User: The target is a HEPN domain-containing protein from the Microgenomates group: MKMDQLIDKKKLKHPDFWFVKAHAYASACLFILEEFSRAIKDKDGENRTRLKEVTLSLSSVGATPYLVGISSELYMKGYLISKGEKPDALKRVGHNLKTIREKCATFGDPRFNDKDLIFLADTLGKYLMEDGGVRYPDKNDLPIYIPIFKNILNMFHKLSIEVSDTPAKGEDT

The starting design is a 74-residue minibinder: SPEEERDAKIEKARDILEEIIDFQDDVAENGKPVSREKNEEVSEEMQVTLRALYALLEEEERDRRDRRDRRDRR

Structure prediction before any mutation:
Amino acid sequence: MKMDQLIDKKKLKHPDFWFVKAHAYASACLFILEEFSRAIKDKDGENRTRLKEVTLSLSSVGATPYLVGISSELYMKGYLISKGEKPDALKRVGHNLKTIREKCATFGDPRFNDKDLIFLADTLGKYLMEDGGVRYPDKNDLPIYIPIFKNILNMFHKLSIEVSDTPAKGEDT
Amino acid sequence: SPEEERDAKIEKARDILEEIIDFQDDVAENGKPVSREKNEEVSEEMQVTLRALYALLEEEERDRRDRRDRRDRR
């Protein structure tokens, strides 16, 4: 096995590498949602010129369901790694957000039974699994739930910090 | 005029999006109960309105370019 491949395999076993990747998608999603809100509410200045410049950003709001889905999957898989799950088992689960959430919930943290997370995992998980995740133009656009997306991503960020601060031996329980 | 009609449509689309954002912010900030069906309805209206706004802005930019090109010809 080449050195680069060995180092990459070590990353899969450490929760923090999953959380860093998840946070990148979460940060992009939150930035788009904030820019969208600001662009629509800004009524002063060069509204028409600024609105044209933000049009690409406005179009990007349609990507936020994918970003929140990917981020949530990675946060939850990082959590499962912190609980002793093996990377190969996580690959076999795939992108099934409902199943991944249910696995996370078995460890007793009530945040994995939050109604917003259940709704996201059940609703977006279904659409993201269909036909390669409904990414092709012959599929309907995914629904956008700004407050749910914000709440879930903020919760996962807080959880990831708690996990990173917890000694590894705490997973024995 | 066609330009005035387009301007009115752009402003209406912007107003709709602002109302949707305010509704969703109020739900998130104040914990208002909202049915799943209502959330889906609002989300769909947002996407339809966003696509309409984008198309109107692209049309406006194309027309601006065409007018400039005609003015610059000899």
């Amino acid at each position: 096995m080449k050195m680069d491949q060995l180092i990459d395999k070590k990353k899969l076993k450490h929760p923090d590498f999953w959380f860093v990747k998840a946070h990148a998608y979460a940060s992009a999603c939150l930035f788009i949602l904030e820019e969208f809100s600001r662009a629509i509410k800004d009524k002063d200045g060069e509204n028409r010129t600024r609105l044209k410049e933000v049009t690409l950003s406005l179009s990007s709001v349609g990507a936020t369901p994918y970003l929140v889905g990917i981020s949530s999957e990675l946060y939850m898989k990082g959590y499962l790694i912190s609980k002793g799950e093996k990377p190969d088992a996580l690959k076999r689960v795939g992108h099934n957000l409902k199943t991944i959430r249910e696995k996370c919930a078995t460890f007793g943290d009530p945040r994995f039974n939050d109604k917003d997370l259940i709704f996201l995992a059940d609703t977006l998980g279904k659409y993201l699994m269909e036909d390669g995740g409904v990414r092709y133009p012959d599929k309907n656009d995914l629904p956008i739930y700004i407050p749910i997306f914000k709440n879930i991503l903020n919760m996962f960020h807080k959880l990831s910090i708690e996990v990173s601060d917890t000694p590894a031996k705490g997973e024995d329980t | 005029s066609p330009e005035e009609e387009r301007d009115a449509k752009i402003e209406k689309a912007r107003d709709i999006l602002e109302e949707i954002i305010d509704f969703q912010d109020d739900v998130a900030e104040n914990g208002k109960p909202v049915s799943r069906e209502k959330n889906e309805e609002v989300s769909e209206e947002m996407q339809v309105t966003l696509r309409a706004l984008y198309a109107l802005l692209e049309e406006e930019e194309r027309d601006r370019r065409d007018r400039r090109d005609r003015r610059d010809r000899r």

Where do they meet?

Model: The binder's two helices cover a hydrophobic surface formed by target F36, I40, L51 and L58, and reach the target's 141–145 loop and neighboring I146 and P147. Target K41, K43 and R48 form salt bridges. All structures and effects on binding here are computed, not measured. Each design is compared with the reference, the best so far.

User: Binder S43 hydrogen-bonds to the target's I144 backbone and touches Y145. What does S43T do?

Model: It is predicted to be neutral, so the start remains the reference. Threonine keeps the hydrogen bond and adds contact with target P143, without evident benefit.

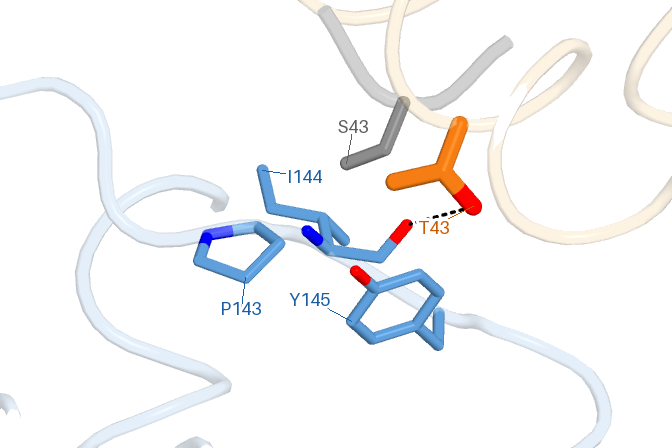
S43T beside target P143, I144 and Y145, with the old side chain gray, the new one orange and target residues blue. Each close-up shows one of several predicted models, with close polar atoms joined by dashes; the discussion ignores those that don't recur across predictions.

User: What about E18D/L53Q/L57F? E18 meets target K41 and K43, L53 grazes L58, and L57 rests on L51.

Model: The prediction hardly moves, and none is kept. D18 pairs with both lysines, Q53 hydrogen-bonds to target T55, and F57 spreads across that helix. Binder M46 loses target F36, which may offset these gains.

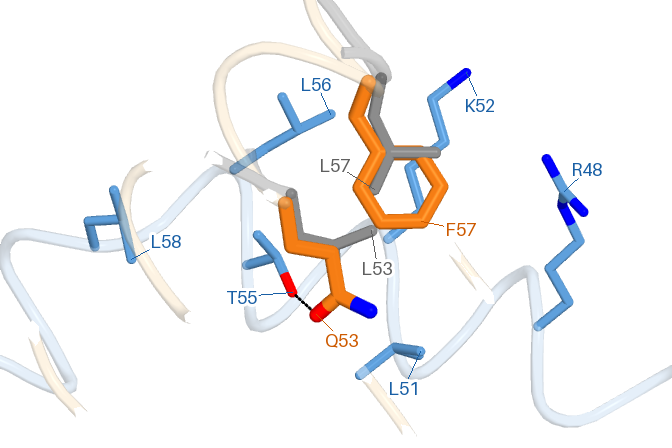
L57F and L53Q near target L51, K52, T55 and L58.

User: And Q24V/R36Y/Q47V? Q24 touches target I146 and P147, R36 lies against F119, and Q47 hydrogen-bonds to the L142 backbone.

Model: This design is less likely to bind, by the model, and has no reliable pose. Valine cannot make Q47's side-chain hydrogen bond, but any of the three could be responsible.

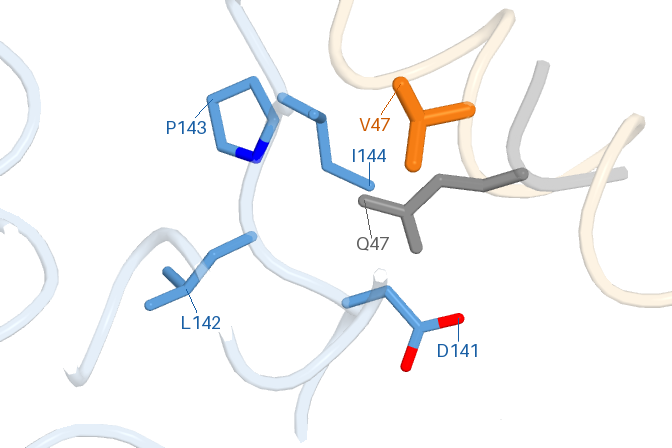
Q47V laid onto the reference pose, by target residues 141–144.

User: In L17F/A28P/L57F, the old residues touch target I40, P147 and L51, respectively. How does it fare?

Model: It comes out behind in the prediction, with no dependable placement. Proline may disturb the first helix, or F17 may crowd target I40. L57F is less suspect, having appeared in a neutral design.

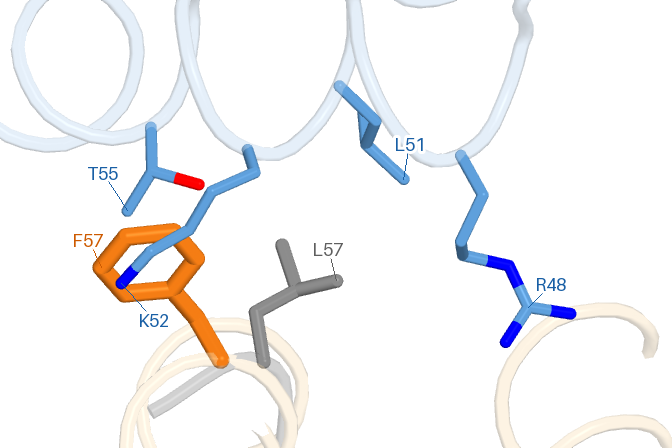
L57F laid onto the reference pose, near target L51, K52 and T55.

User: What of S43N/M46F/Y54L? S43 binds the target loop, M46 touches target F36, I144 and I146, and Y54 touches T55.

Model: The set is predicted to be beneficial and becomes the reference. N43 preserves the backbone hydrogen bond, F46 puts a ring against methionine's former partners, and L54 meets target L58 and S59. Better hydrophobic fit is plausible, though no substitution can be credited alone.

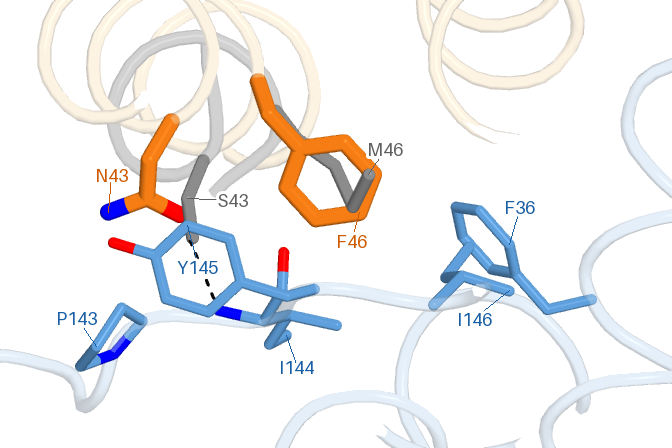
M46F and S43N with target F36 and residues 143–146.

User: Binder L17 sits against target I40. What happens with L17H alone?

Model: It is a far poorer predicted binder, with no credible pose, and is dropped. A polar ring probably suits this hydrophobic contact badly. Together with the L17F design, this suggests that shape matters too.

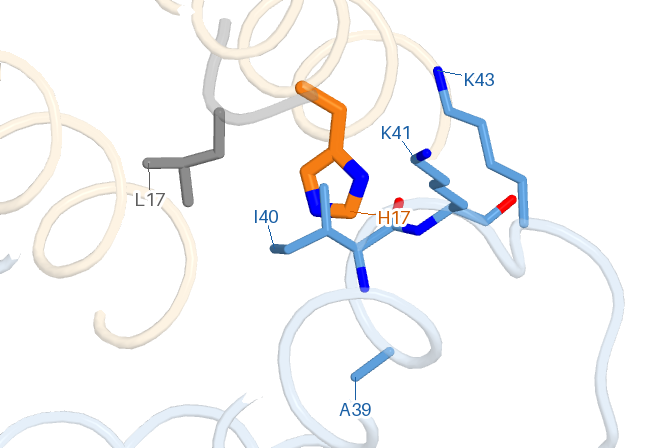
L17H laid onto the reference pose, near target A39, I40, K41 and K43.

User: Binder N39 now only brushes target Y145. What about N39M?

Model: This comes out ahead in the prediction and is carried forward. Methionine lies against Y145, probably because a longer, nonpolar side chain covers the ring better. Binder Q24 also gains a hydrogen bond to the target's I144 backbone.

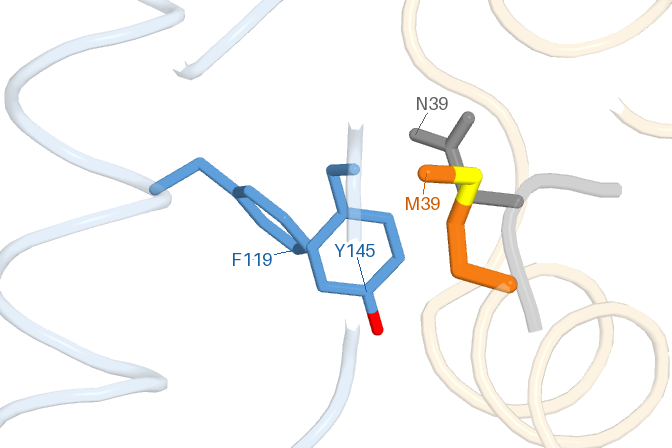
N39M with target F119 and Y145.

User: And E11Y/L17Y/E40R? E11 grazes target R48, L17 touches I40, and binder E40 has no lasting contact.

Model: The model finds it much less likely to bind and cannot place it reliably. Another ring at binder position 17 is the likeliest cause, although it is not isolated here.

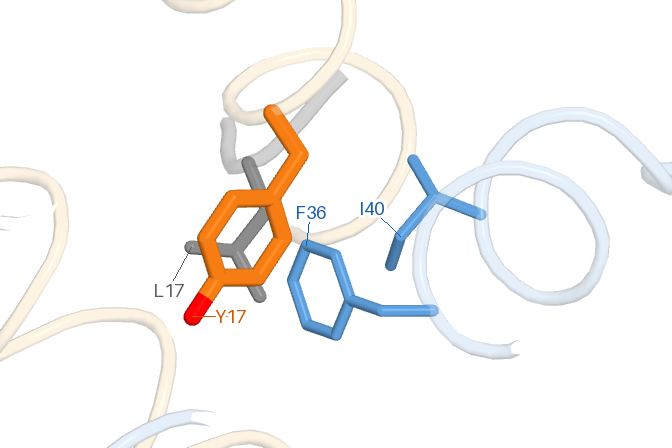
L17Y near target F36 and I40.

User: How about I21L/L57V/R64A? I21 touches target F36, I40 and I146, L57 skims L51, T55 and L58, and R64 has no stable partner.

Model: Predicted binding is about the same, so the reference stands. L21 keeps only target I146, V57 finds target V54, and A64 stays unengaged. The changes may be individually mild or may cancel.

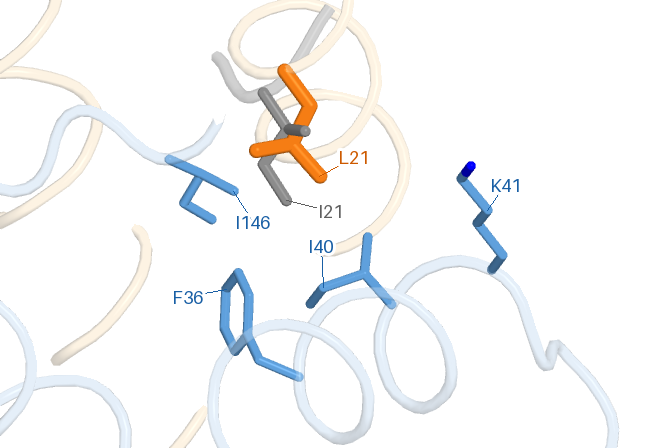
I21L among target F36, I40, K41 and I146.

User: What does L57I do to that light contact with target L51, T55 and L58?

Model: It is neutral in the prediction and is not adopted. Isoleucine skims the same residues, so branching probably matters little here.

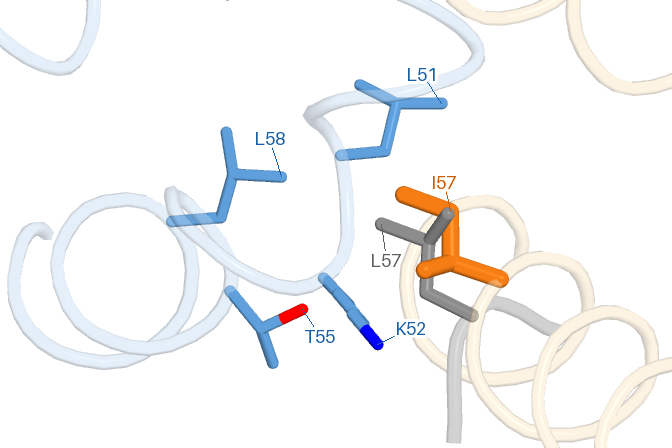
L57I near target L51, K52, T55 and L58.

User: Consider L17Y/Q24Y/L57M. L17 touches target I40, Q24 hydrogen-bonds to the I144 and I146 backbones, and L57 is loosely engaged.

Model: This is predicted to be strongly deleterious, leaving no trustworthy pose. It replaces L17 with a ring and removes Q24's amide, and either could explain the loss.

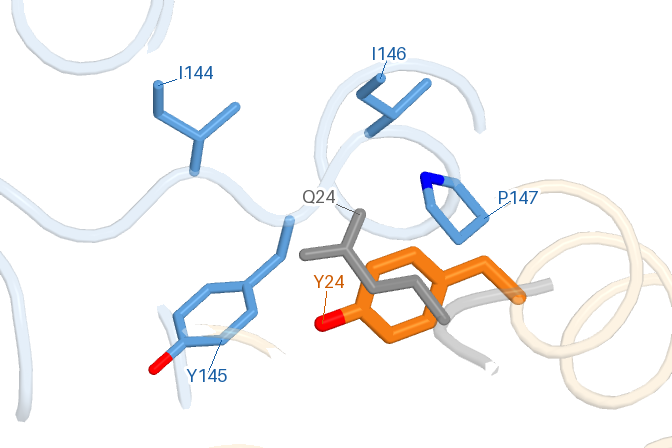
Q24Y beside target residues 144–147.

User: And L57F alone, where leucine just reaches target L51, T55 and L58?

Model: It comes out level in the prediction, and leucine stays. The ring lies against target L51, V54 and L58, yet the added contact brings no clear gain.

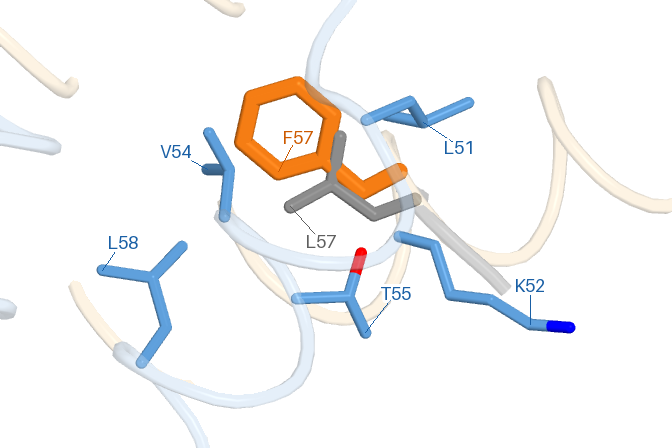
L57F with target L51, K52, V54, T55 and L58.

User: Binder D7 forms a salt bridge with target R48. What does D7S do?

Model: It gives a better predicted binder and the new reference. Serine has no persistent target contact, so the local chemistry does not explain the gain. Farther away, binder R36 pairs with target D122 and binder V27's backbone hydrogen-bonds to target K115, perhaps reflecting a subtle resettling.

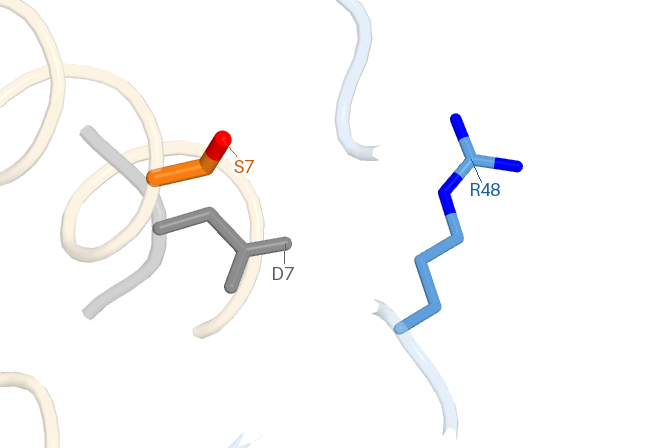
D7S near target R48.

User: What about E18K/L50F/L53I? These positions touch target I40, F36 and L58, respectively.

Model: The combination is predicted to be deleterious and is discarded. The pose shifts, K18 approaches the like-charged target K43, and binder Q24 loses its bond to target I144. F50 reaches more residues, but its bulk, or the charge repulsion, may displace the binder.

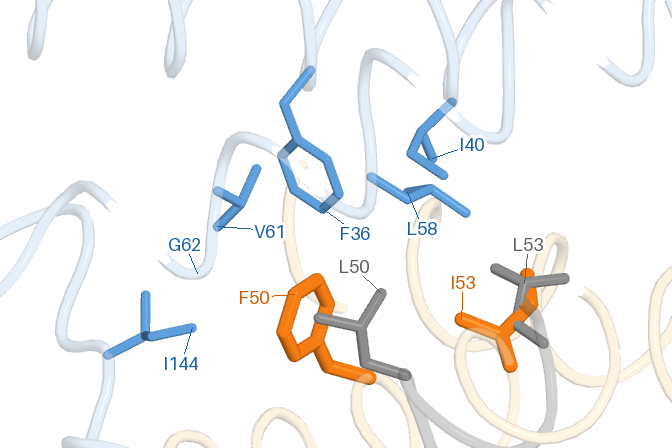
L50F and L53I near target F36, I40, L58, V61 and I144.

User: And R14M/E18I/E61L? R14 grazes the region around target I40, E18 touches I40, and E61 brushes L51 and K52.

Model: This design is more likely to bind, by the model, and all three are kept. M14 and I18 rest on target I40, while L61 meets target L51, K52 and T55. Nonpolar side chains probably cover these patches better than charged ones, though their individual shares are unknown.

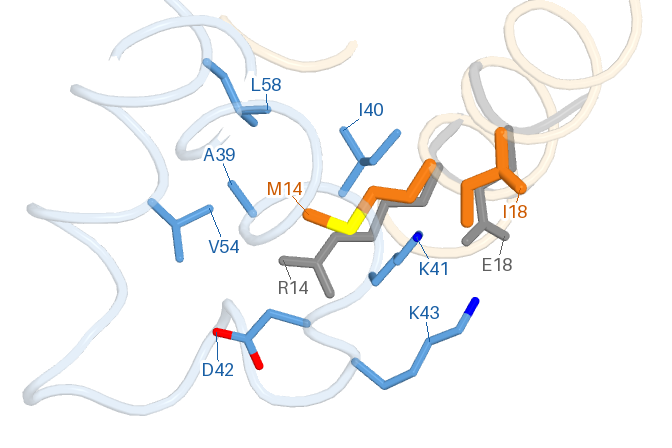
R14M and E18I near target residues 39–43, V54 and L58.

User: How does A13Y/D25Q/E60Q fare? A13 has no regular partner, D25 grazes target P147, and E60 touches L51.

Model: It comes out ahead in the prediction and replaces the reference. Q25 settles against target P147, Q60 keeps L51, and Y13 stays unengaged. Uncharged amides may suit those nonpolar neighbors, but the contacts change too little to settle the cause.

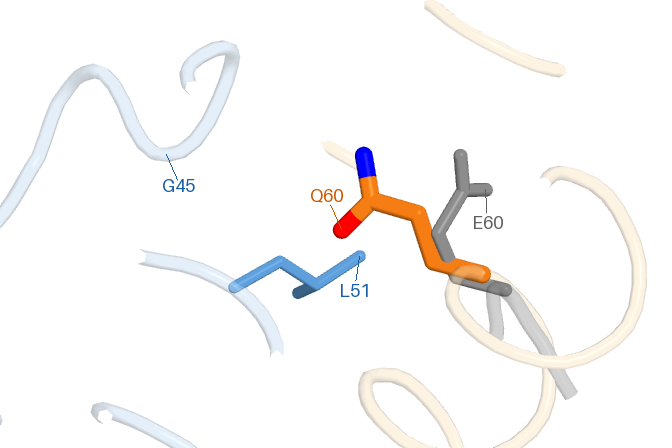
E60Q near target G45 and L51.

User: What about A28E/E40L/L54Q? A28 skims target K115, D116, I148 and N151, E40 brushes Y145, and L54 touches L58 and S59.

Model: It falls far behind in the prediction and is rejected. The pose moves, and although L40 reaches target F119, Q54 hardly touches target L58 and binder I21 loses target I146. Weakened hydrophobic packing, or a new charge near target D116, may be responsible.

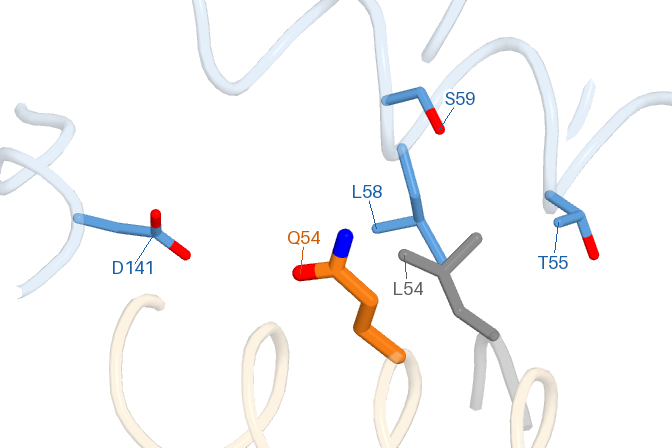
L54Q near target T55, L58, S59 and D141.

User: Which design is best overall, and what does this target want?

Model: The best carries D7S/A13Y/R14M/E18I/D25Q/N39M/S43N/M46F/Y54L/E60Q/E61L. It is a far better predicted binder than the start, with a confidently modelled interface: SPEEERSAKIEKYMDILIEIIDFQQDVAENGKPVSREKMEEVNEEFQVTLRALLALLEEQLRDRRDRRDRRDRR

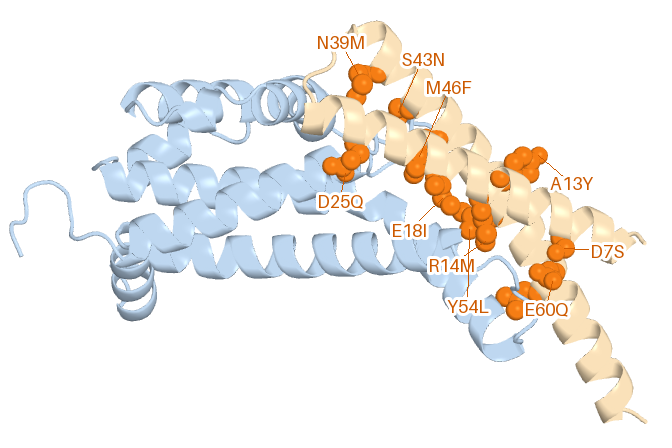
The final complex, with the target pale blue, the binder pale orange and side chains that differ from the start as orange spheres.

The predictions favor nonpolar coverage of the target's hydrophobic patches. Binder M14, L17 and I18 surround target I40, and binder I21, F46 and L50 cover target F36. Binder L53 and L54 meet target L58, binder L61 meets target L51, and binder M39 lies on target Y145 and F119. Of these, L17 and M39 have support from single substitutions.

They also favor keeping amides at binder positions 24, 43 and 47, which hydrogen-bond to the target backbone from L142 to I146. Binder position 57 tolerates several hydrophobic shapes, and the salt bridge at position 7 appears dispensable.

The clearest thing to avoid is a ring at binder position 17. Proline or glutamate at 28, lysine at 18, phenylalanine at 50 and glutamine at 54 also merit caution, though each appears only alongside other substitutions in a poorer predicted binder.